The target is a DUF3307 domain-containing protein.

Target sequence: MFAEIAFLLYVGHLLADYPFQTDHQAAHKAKCGRQGWTANVTHAATHLLTCGAMLTLGTVLLGWHLPLLPTAGALLWIGVTHGFIDRRWPIAAWMRIARQQGWAAHGGAAHVDQTAHVLALTLAALFLAA

Starting antibody Fv, with its heavy and light chains each numbered sequentially: VH: QVQLQESGPGLVEPSGTLSLTCAVSGGSSIGGNDWTWVRQTPGTGLEWIGEILYNGETDYNPSLKSRVTISVDKSKNQFSLKLSSVIAADTAAYYCAREDGYYDPFDYWGQGTLVTVSS VL: DIQMTQSPSSLSASVGDRVSITCRASQNIYSYVNWYQQKPGKAPKLLINAASTLQSGVPSRVSGSGSGTDFTLTISSLQSEDFATYYCQQIYDYPITFGQGTKVEIK

Modelled complex:
């Protein structure tokens, strides 16, 4: 059950990050101020919707019985962690602590960023499968 | 160690086009950052002109939007400003700057270049 | 547009004085304020971001405070290198706007 939940959440993540992210959202989601936070929250809400749709599909087609309140909590976790990670400063702070600043300047930030997102999804899947 | 340097004509005729280039050096990649133009006059102080974001999206001051274009030349690690149909009020010191990718302050600035609009 | 009003427009002070510069926004901008120092013939230099976060290399005698609409830059013991013009900047909403500046002069 864990692996099925994790895979469908990962598909929800890919849908929100790639087909359903606008250029405006991608450019502004880490910026400060009203338009930055609007882009950030809108993008994070897309993750809630796509991951929720994938969990619903699993419930209907795979016969899962996910409790309503814990599932809502996991989706909130996914949305909040996604918006937080997309602020970019948390990933940059980690890469500074880990002495990866050279790699961060040459494309490494994107890899660490995606790892953080997948970790957040994995934690949600573990929570739901327990 | 990031360094920005503006260049371009210091004199522009009325109704002409102000064209400036900002060269970026010292290890910062133009395509990985957000960039801005600001101008300054003794009468109006600092005025934000606009920005170009890492993915090519632009935001312009509405007061200038009809006349301004900001663009990037990644091969030269430069970004540029064009302001069309200039008037005397466009006489100013023009600065380019980098936006900090984490919190949006303008952390590195060029030295500025004075552009005069006069016949 | 969000207007940023600085006061005073200028002040005269001696080395060792405590000076405070205020900036008022025309609407709530939370803590989305930066402060810059500019010396004659030079570009602005970032001192403070997010109302209170001191930039690397800026001496600890410089501090920022405030939230909402009222913000303050304080220099606790003025030094000779602190005589300059200071600007606040809001980054809450487009267009990005600056205060008109406060000139700090030697008495």
């Amino acid at each position: 059950m864990f692996a099925e939940i994790a895979f469908l959440l990962y598909v929800g993540h890919l849908l929100a990050d790639y087909p359903f992210q606008t250029d405006h959202q991608a450019a502004h989601k880490a910026k400060c101020g009203r338009q930055g936070w609007t882009a950030n929250v809108t993008h994070a809400a897309t993750h809630l919707l796509t991951c929720g749709a994938m969990l619903t599909l699993g419930t209907v087609l795979l016969g899962w019985h996910l409790p309503l309140l814990p599932t809502a909590g996991a989706l909130l976790w996914i949305g909040v962690t996604h918006g937080f990670i997309d602020r970019r400063w948390p990933i940059a702070a980690w890469m500074r602590i880990a002495r990866q600043q050279g790699w961060a300047a040459h494309g490494g930030a994107a890899h660490v960023d995606q790892t953080a997102h997948v970790l957040a999804l994995t934690l949600a899947a573990l929570f739901l499968a327990a | 160690q990031v360094q920005l340097q503006e260049s371009g004509p210091g004199l522009v005729e009325p109704s002409g086009t102000l064209s400036l280039t900002c060269a970026v050096s010292g290890g910062s990649s133009i395509g990985g950052n957000d960039w801005t133009w600001v101008r300054q006059t003794p009468g109006t102080g600092l005025e934000w002109i606009g920005e170009i974001l890492y993915n090519g999206e632009t935001d312009y001051n509405p007061s200038l939007k009809s006349r301004v274009t900001i663009s990037v030349d990644k091969s030269k690690n430069q970004f540029s400003l064009k302001l069309s149909s200039v008037i005397a009020a466009d006489t100013a010191a023009y600065y380019c700057a980098r936006e900090d990718g984490y919190y949006d302050p303008f952390d590195y600035w060029g030295q500025g270049t004075l552009v005069t609009v006069s016949s | 547009d969000i207007q940023m009003t600085q006061s005073p427009s200028s002040l005269s002070a001696s080395v060792g004085d405590r000076v405070s510069i205020t900036c008022r926004a025309s609407q709530n901008i939370y803590s989305y304020v930066n402060w810059y120092q500019q010396k004659p013939g030079k570009a602005p230099k970032l001192l403070i971001n997010a109302a209170s976060t001191l930039q690397s290399g800026v001496p600890s005698r410089v501090s920022g405070s405030g939230s909402g609409t009222d913000f303050t830059l304080t220099i606790s013991s003025l030094q000779s290198e602190d005589f300059a013009t200071y600007y606040c900047q809001q980054i809450y909403d487009y267009p990005i706007t600056f205060g008109q500046g406060t000139k700090v002069e030697i008495k």

The structures and the effect of every swap are inferred from computer predictions, not measured.

What happens on swapping heavy aspartate 59 to serine and light aspartate 93 to leucine?

Prediction: Computed affinity is far lower, so the starting design remains the reference, the best so far. There, heavy Asp59 hydrogen-bonds to target His28 and light Asp93 forms a salt bridge with target Arg34. The variant cannot be placed reliably on the target, so the loss of these polar contacts is only a plausible explanation.

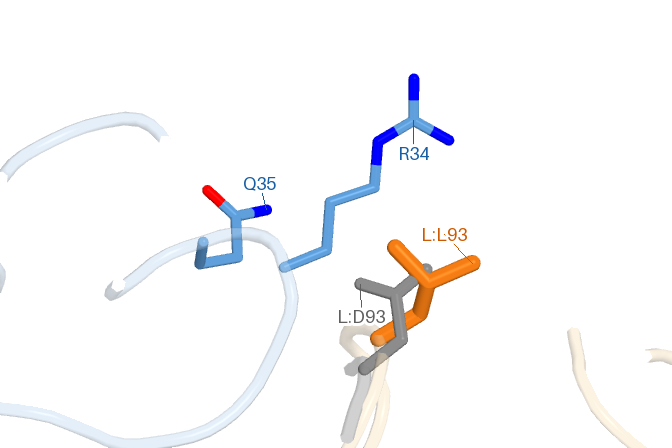
Light aspartate 93 to leucine, with the old side chain gray, the new one orange, and target Arg34 and Gln35 blue. Here and below, any dashes link polar atoms that lie close in one sampled model; the text counts only contacts that most of the models share.

What about heavy tyrosine 103 to phenylalanine with light tyrosine 92 to aspartate?

Prediction: The pair is predicted to be helpful and joins the reference. Light Asp92 keeps the backbone hydrogen bond to target Arg34 and trades the tyrosine's packing against Gly33 and Arg34 for a salt bridge to that arginine. Heavy 103 only grazes target Cys32 either way, so the charge pairing may matter more, though the trial does not separate the swaps.

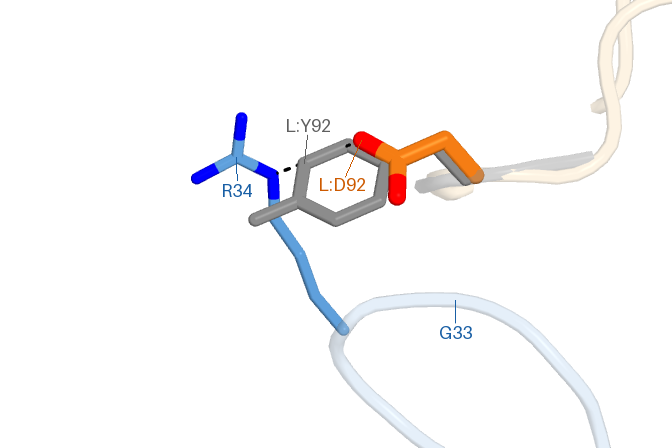
Light tyrosine 92 to aspartate, beside target Gly33 and Arg34.

How does the design fare with heavy glutamate 99 to tyrosine and light tyrosine 94 to aspartate?

Prediction: This is predicted to be very damaging, and the reference stands. Heavy Tyr99 rests against target Lys31 without the glutamate's salt bridge, and heavy Asp104 loses its own bridge to that lysine. Light Tyr94 lies against target His28 and Gln35, whereas the shorter aspartate hardly reaches Gln35.

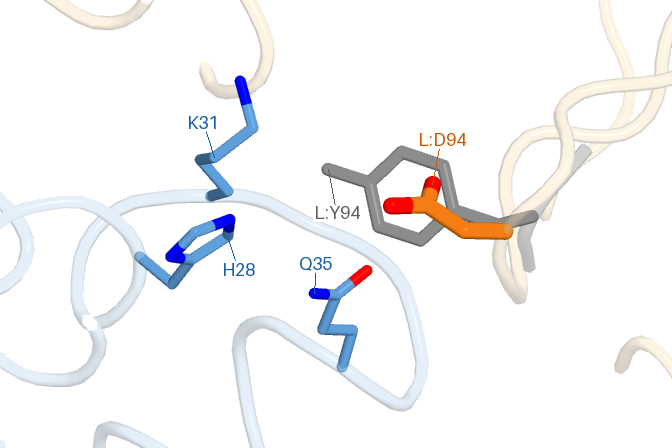
Light tyrosine 94 to aspartate, with target His28, Lys31 and Gln35.

What follows from heavy tyrosine 54 to histidine and heavy aspartate 104 to proline?

Prediction: Predicted affinity is lower, and neither swap is kept. Heavy His54 hydrogen-bonds to target Arg88 but gives up the tyrosine's contacts with Ala26. Heavy Pro104 still lies against target Cys32, but without a carboxylate it makes neither the salt bridge to Lys31 nor the hydrogen bond to the Cys32 backbone.

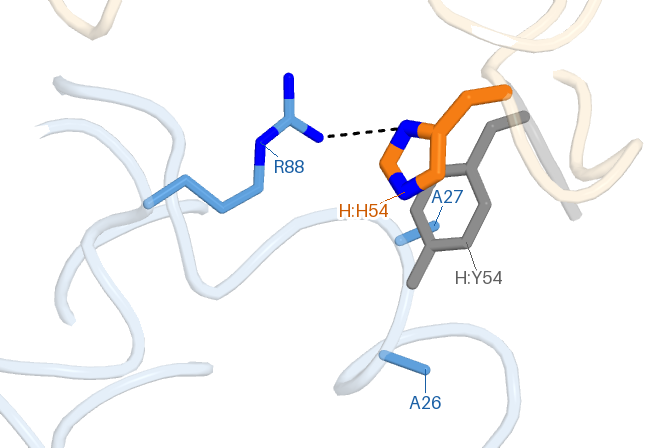
Heavy tyrosine 54 to histidine, near target Ala26, Ala27 and Arg88.

What does heavy glycine 32 to valine do?

Prediction: The swap is predicted to be harmless but brings no clear gain, leaving the reference unchanged. Neither residue makes a lasting contact with the target here.

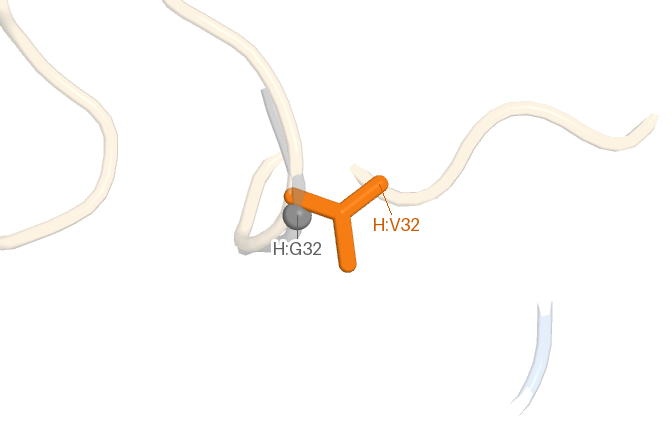
Heavy glycine 32 to valine, with no target residue near enough to draw.

And heavy glycine 101 to alanine?

Prediction: Modelled affinity is about the same, so glycine stays. The glycine skims target Ala30, and alanine also brushes Arg87, Arg88 and Trp89 without settling against them. A salt bridge appears between heavy Asp34 and target Arg88, with no evident benefit.

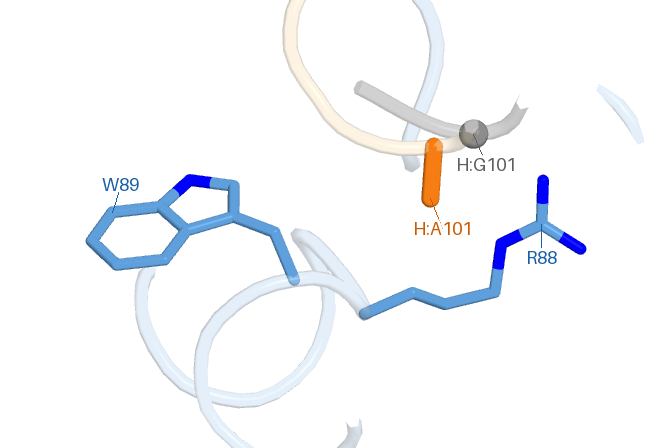
Heavy glycine 101 to alanine, with target Arg88 and Trp89.

What is the effect of heavy aspartate 104 to leucine?

Prediction: It is predicted to be harmful and is dropped. Leucine still touches target Lys31, but the salt bridge and the contacts with target Cys32 disappear, as does the bridge from heavy Glu51 to Lys31. Because this swap comes alone, it suggests that the position needs charge and hydrogen bonding, which a nonpolar side chain cannot supply.

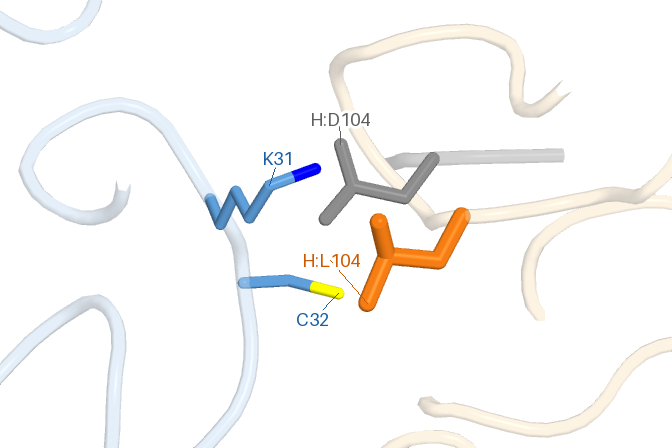
Heavy aspartate 104 to leucine, beside target Lys31 and Cys32.

What if the heavy chain takes glycine 32 to valine, asparagine 55 to lysine and glutamate 57 to tyrosine?

Prediction: Together they are predicted to be advantageous, and all enter the reference. Heavy Glu57 sits close to the similarly charged target Asp23, whereas the neutral tyrosine spreads across Asp23, His24, Ala27 and His28. Heavy Val32 now meets target Ala105, and its backbone hydrogen-bonds to Arg88.

Heavy Lys55 gives up a hydrogen bond to the target Asp23 backbone and lies against Ala26, near the positive Lys29, while heavy Tyr54 leaves target Ala26 and Ala27. Less repulsion at Asp23 and broader packing probably outweigh these costs, but no single swap can be credited.

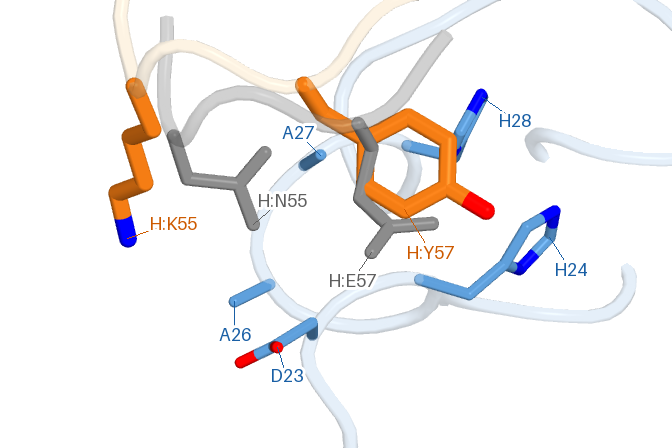
Heavy glutamate 57 to tyrosine and asparagine 55 to lysine, with target Asp23, His24, Ala26, Ala27 and His28.

What comes of heavy aspartate 34 to histidine, heavy tyrosine 54 to histidine and heavy tyrosine 57 to glutamate?

Prediction: The reference holds, as predicted affinity is lower. Heavy His34 lacks the aspartate's salt bridge to target Lys31. Heavy Glu57 brings negative charge back beside target Asp23 and retains packing only with Ala27. Heavy 54 leans on target Arg88 with either ring, making the other swaps the likelier causes.

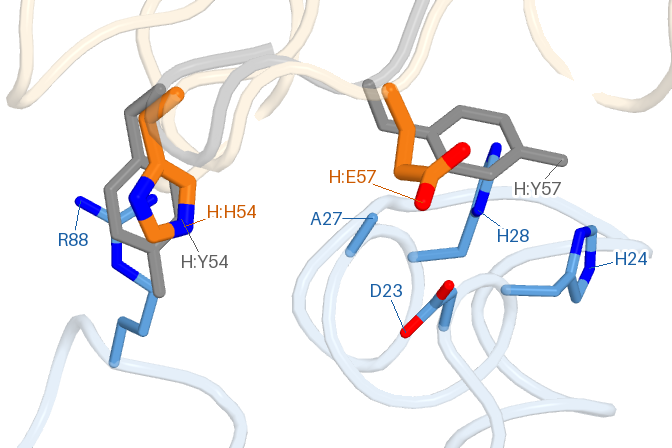
Heavy tyrosine 57 to glutamate and tyrosine 54 to histidine, with target Asp23, His24, Ala27, His28 and Arg88.

How does heavy glycine 101 to leucine turn out?

Prediction: Predicted affinity is higher, and this becomes the reference. Where glycine merely skims target Ala30, leucine settles against target Arg88 and Trp89. Since alanine makes little difference here, the gain seems to need a nonpolar side chain long enough to reach them.

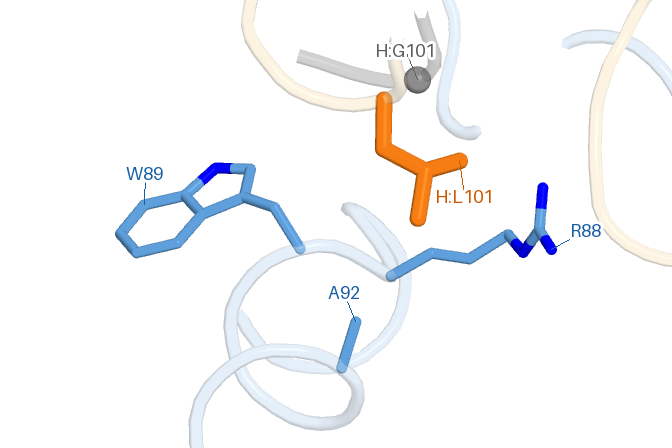
Heavy glycine 101 to leucine, with target Arg88, Trp89 and Ala92.

What about heavy valine 32 to glycine, heavy lysine 55 to asparagine and heavy leucine 101 to glycine?

Prediction: Restoring these starting residues is predicted to be damaging, so the reference is retained. Heavy Gly32 loses target Arg88 and Ala105, heavy Gly101 loses the packing with Arg88 and Trp89, and heavy 55 shifts from Ala26 to Ala27. Heavy Tyr54 recovers its hydrogen bond to the target Ala26 backbone, apparently too little to compensate.

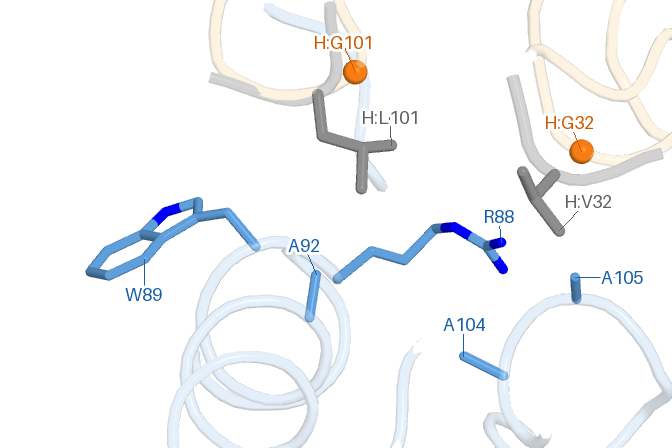
Heavy leucine 101 to glycine and valine 32 to glycine, with target Arg88, Trp89, Ala92, Ala104 and Ala105.

What results from heavy aspartate 59 to serine, heavy aspartate 104 to arginine and light aspartate 92 to threonine?

Prediction: The set is predicted to be severely harmful and is discarded. Heavy Arg104 puts positive charge near target Lys31 and Arg88, probably turning attraction into repulsion. Heavy Ser59 loses the hydrogen bond to target His28, and light Thr92 loses both the salt bridge and the backbone bond to target Arg34. Each may contribute.

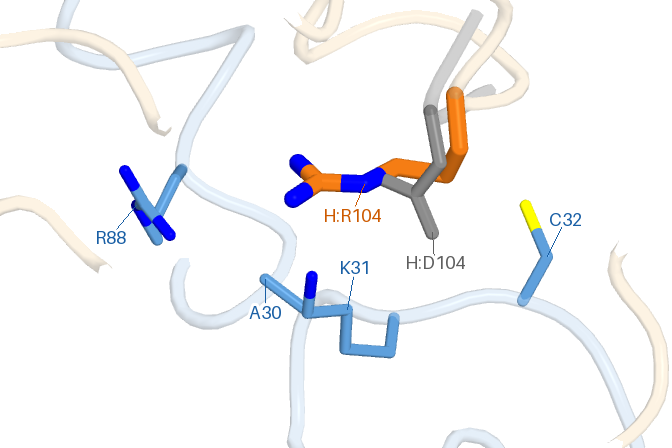
Heavy aspartate 104 to arginine, with target Ala30, Lys31, Cys32 and Arg88.

How do heavy aspartate 34 to glycine, heavy leucine 53 to isoleucine and heavy leucine 101 to isoleucine fare?

Prediction: Expected affinity is lower, and none is carried forward. Target Lys31 loses its salt bridges with heavy 34 and heavy Asp104, along with its packing against heavy 53. Heavy Ile101 only brushes target Arg88, Trp89 and Ala92. Isoleucine branches nearer the backbone than leucine and may fit less well, but that cannot be separated from the lost charge.

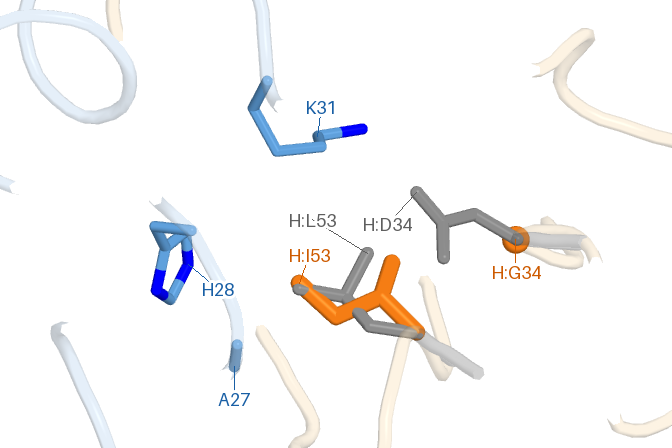
Heavy leucine 53 to isoleucine and aspartate 34 to glycine, with target Ala27, His28 and Lys31.

What happens with heavy lysine 55 to asparagine, light isoleucine 91 to asparagine and light aspartate 92 to proline?

Prediction: The combination is predicted to be harmful, and the reference stays. Light Pro92, having neither a charge nor a backbone NH, loses the salt bridge and backbone hydrogen bond to target Arg34. Light Asn28 and Asp93 lose contacts with that arginine too, which may explain the drop. Light 91 scarcely meets the target either way, and heavy 55 moves from target Ala26 to Ala27.

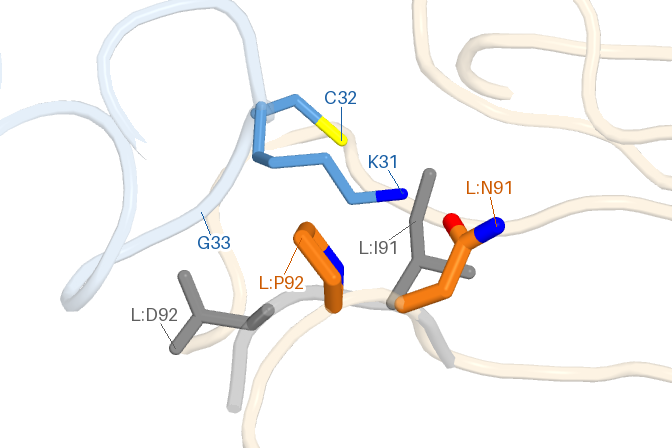
Light aspartate 92 to proline and isoleucine 91 to asparagine, with the old binder overlaid on the new pose beside target Lys31, Cys32 and Gly33.

The best design overall carries heavy Val32, Lys55, Tyr57, Leu101 and Phe103, with light Asp92. Its predicted affinity is far higher than the starting design's, and its interface is modelled with confidence.

Final sequence: VH: QVQLQESGPGLVEPSGTLSLTCAVSGGSSIGVNDWTWVRQTPGTGLEWIGEILYKGYTDYNPSLKSRVTISVDKSKNQFSLKLSSVIAADTAAYYCAREDLYFDPFDYWGQGTLVTVSS VL: DIQMTQSPSSLSASVGDRVSITCRASQNIYSYVNWYQQKPGKAPKLLINAASTLQSGVPSRVSGSGSGTDFTLTISSLQSEDFATYYCQQIDDYPITFGQGTKVEIK

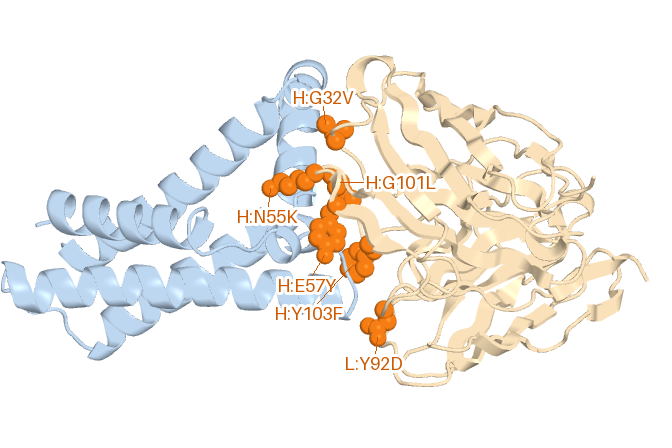
The whole final complex, with the target pale blue, the binder pale orange and the side chains that differ from the start as orange spheres.

What does this target want from a binder?

The predictions favor acidic side chains around target Lys31, supplied by heavy Asp34, Glu51, Glu99 and Asp104, with the most direct evidence for Asp104. At target Arg34 they favor light Asp92, which offers both a negative charge and a backbone hydrogen bond, with light Asp93 alongside. Target His28 appears to suit a hydrogen bond from heavy Asp59 and packing from heavy Leu53 and light Tyr94.

Elsewhere they favor uncharged bulk: leucine at heavy 101 against target Arg88 and Trp89 and, judging from combined swaps, tyrosine at heavy 57 along the target helix from Asp23 to His28. They weigh against removing the acids around target Lys31, placing like charges beside Lys31 or Asp23, and, less certainly, proline at heavy 104 or light 92.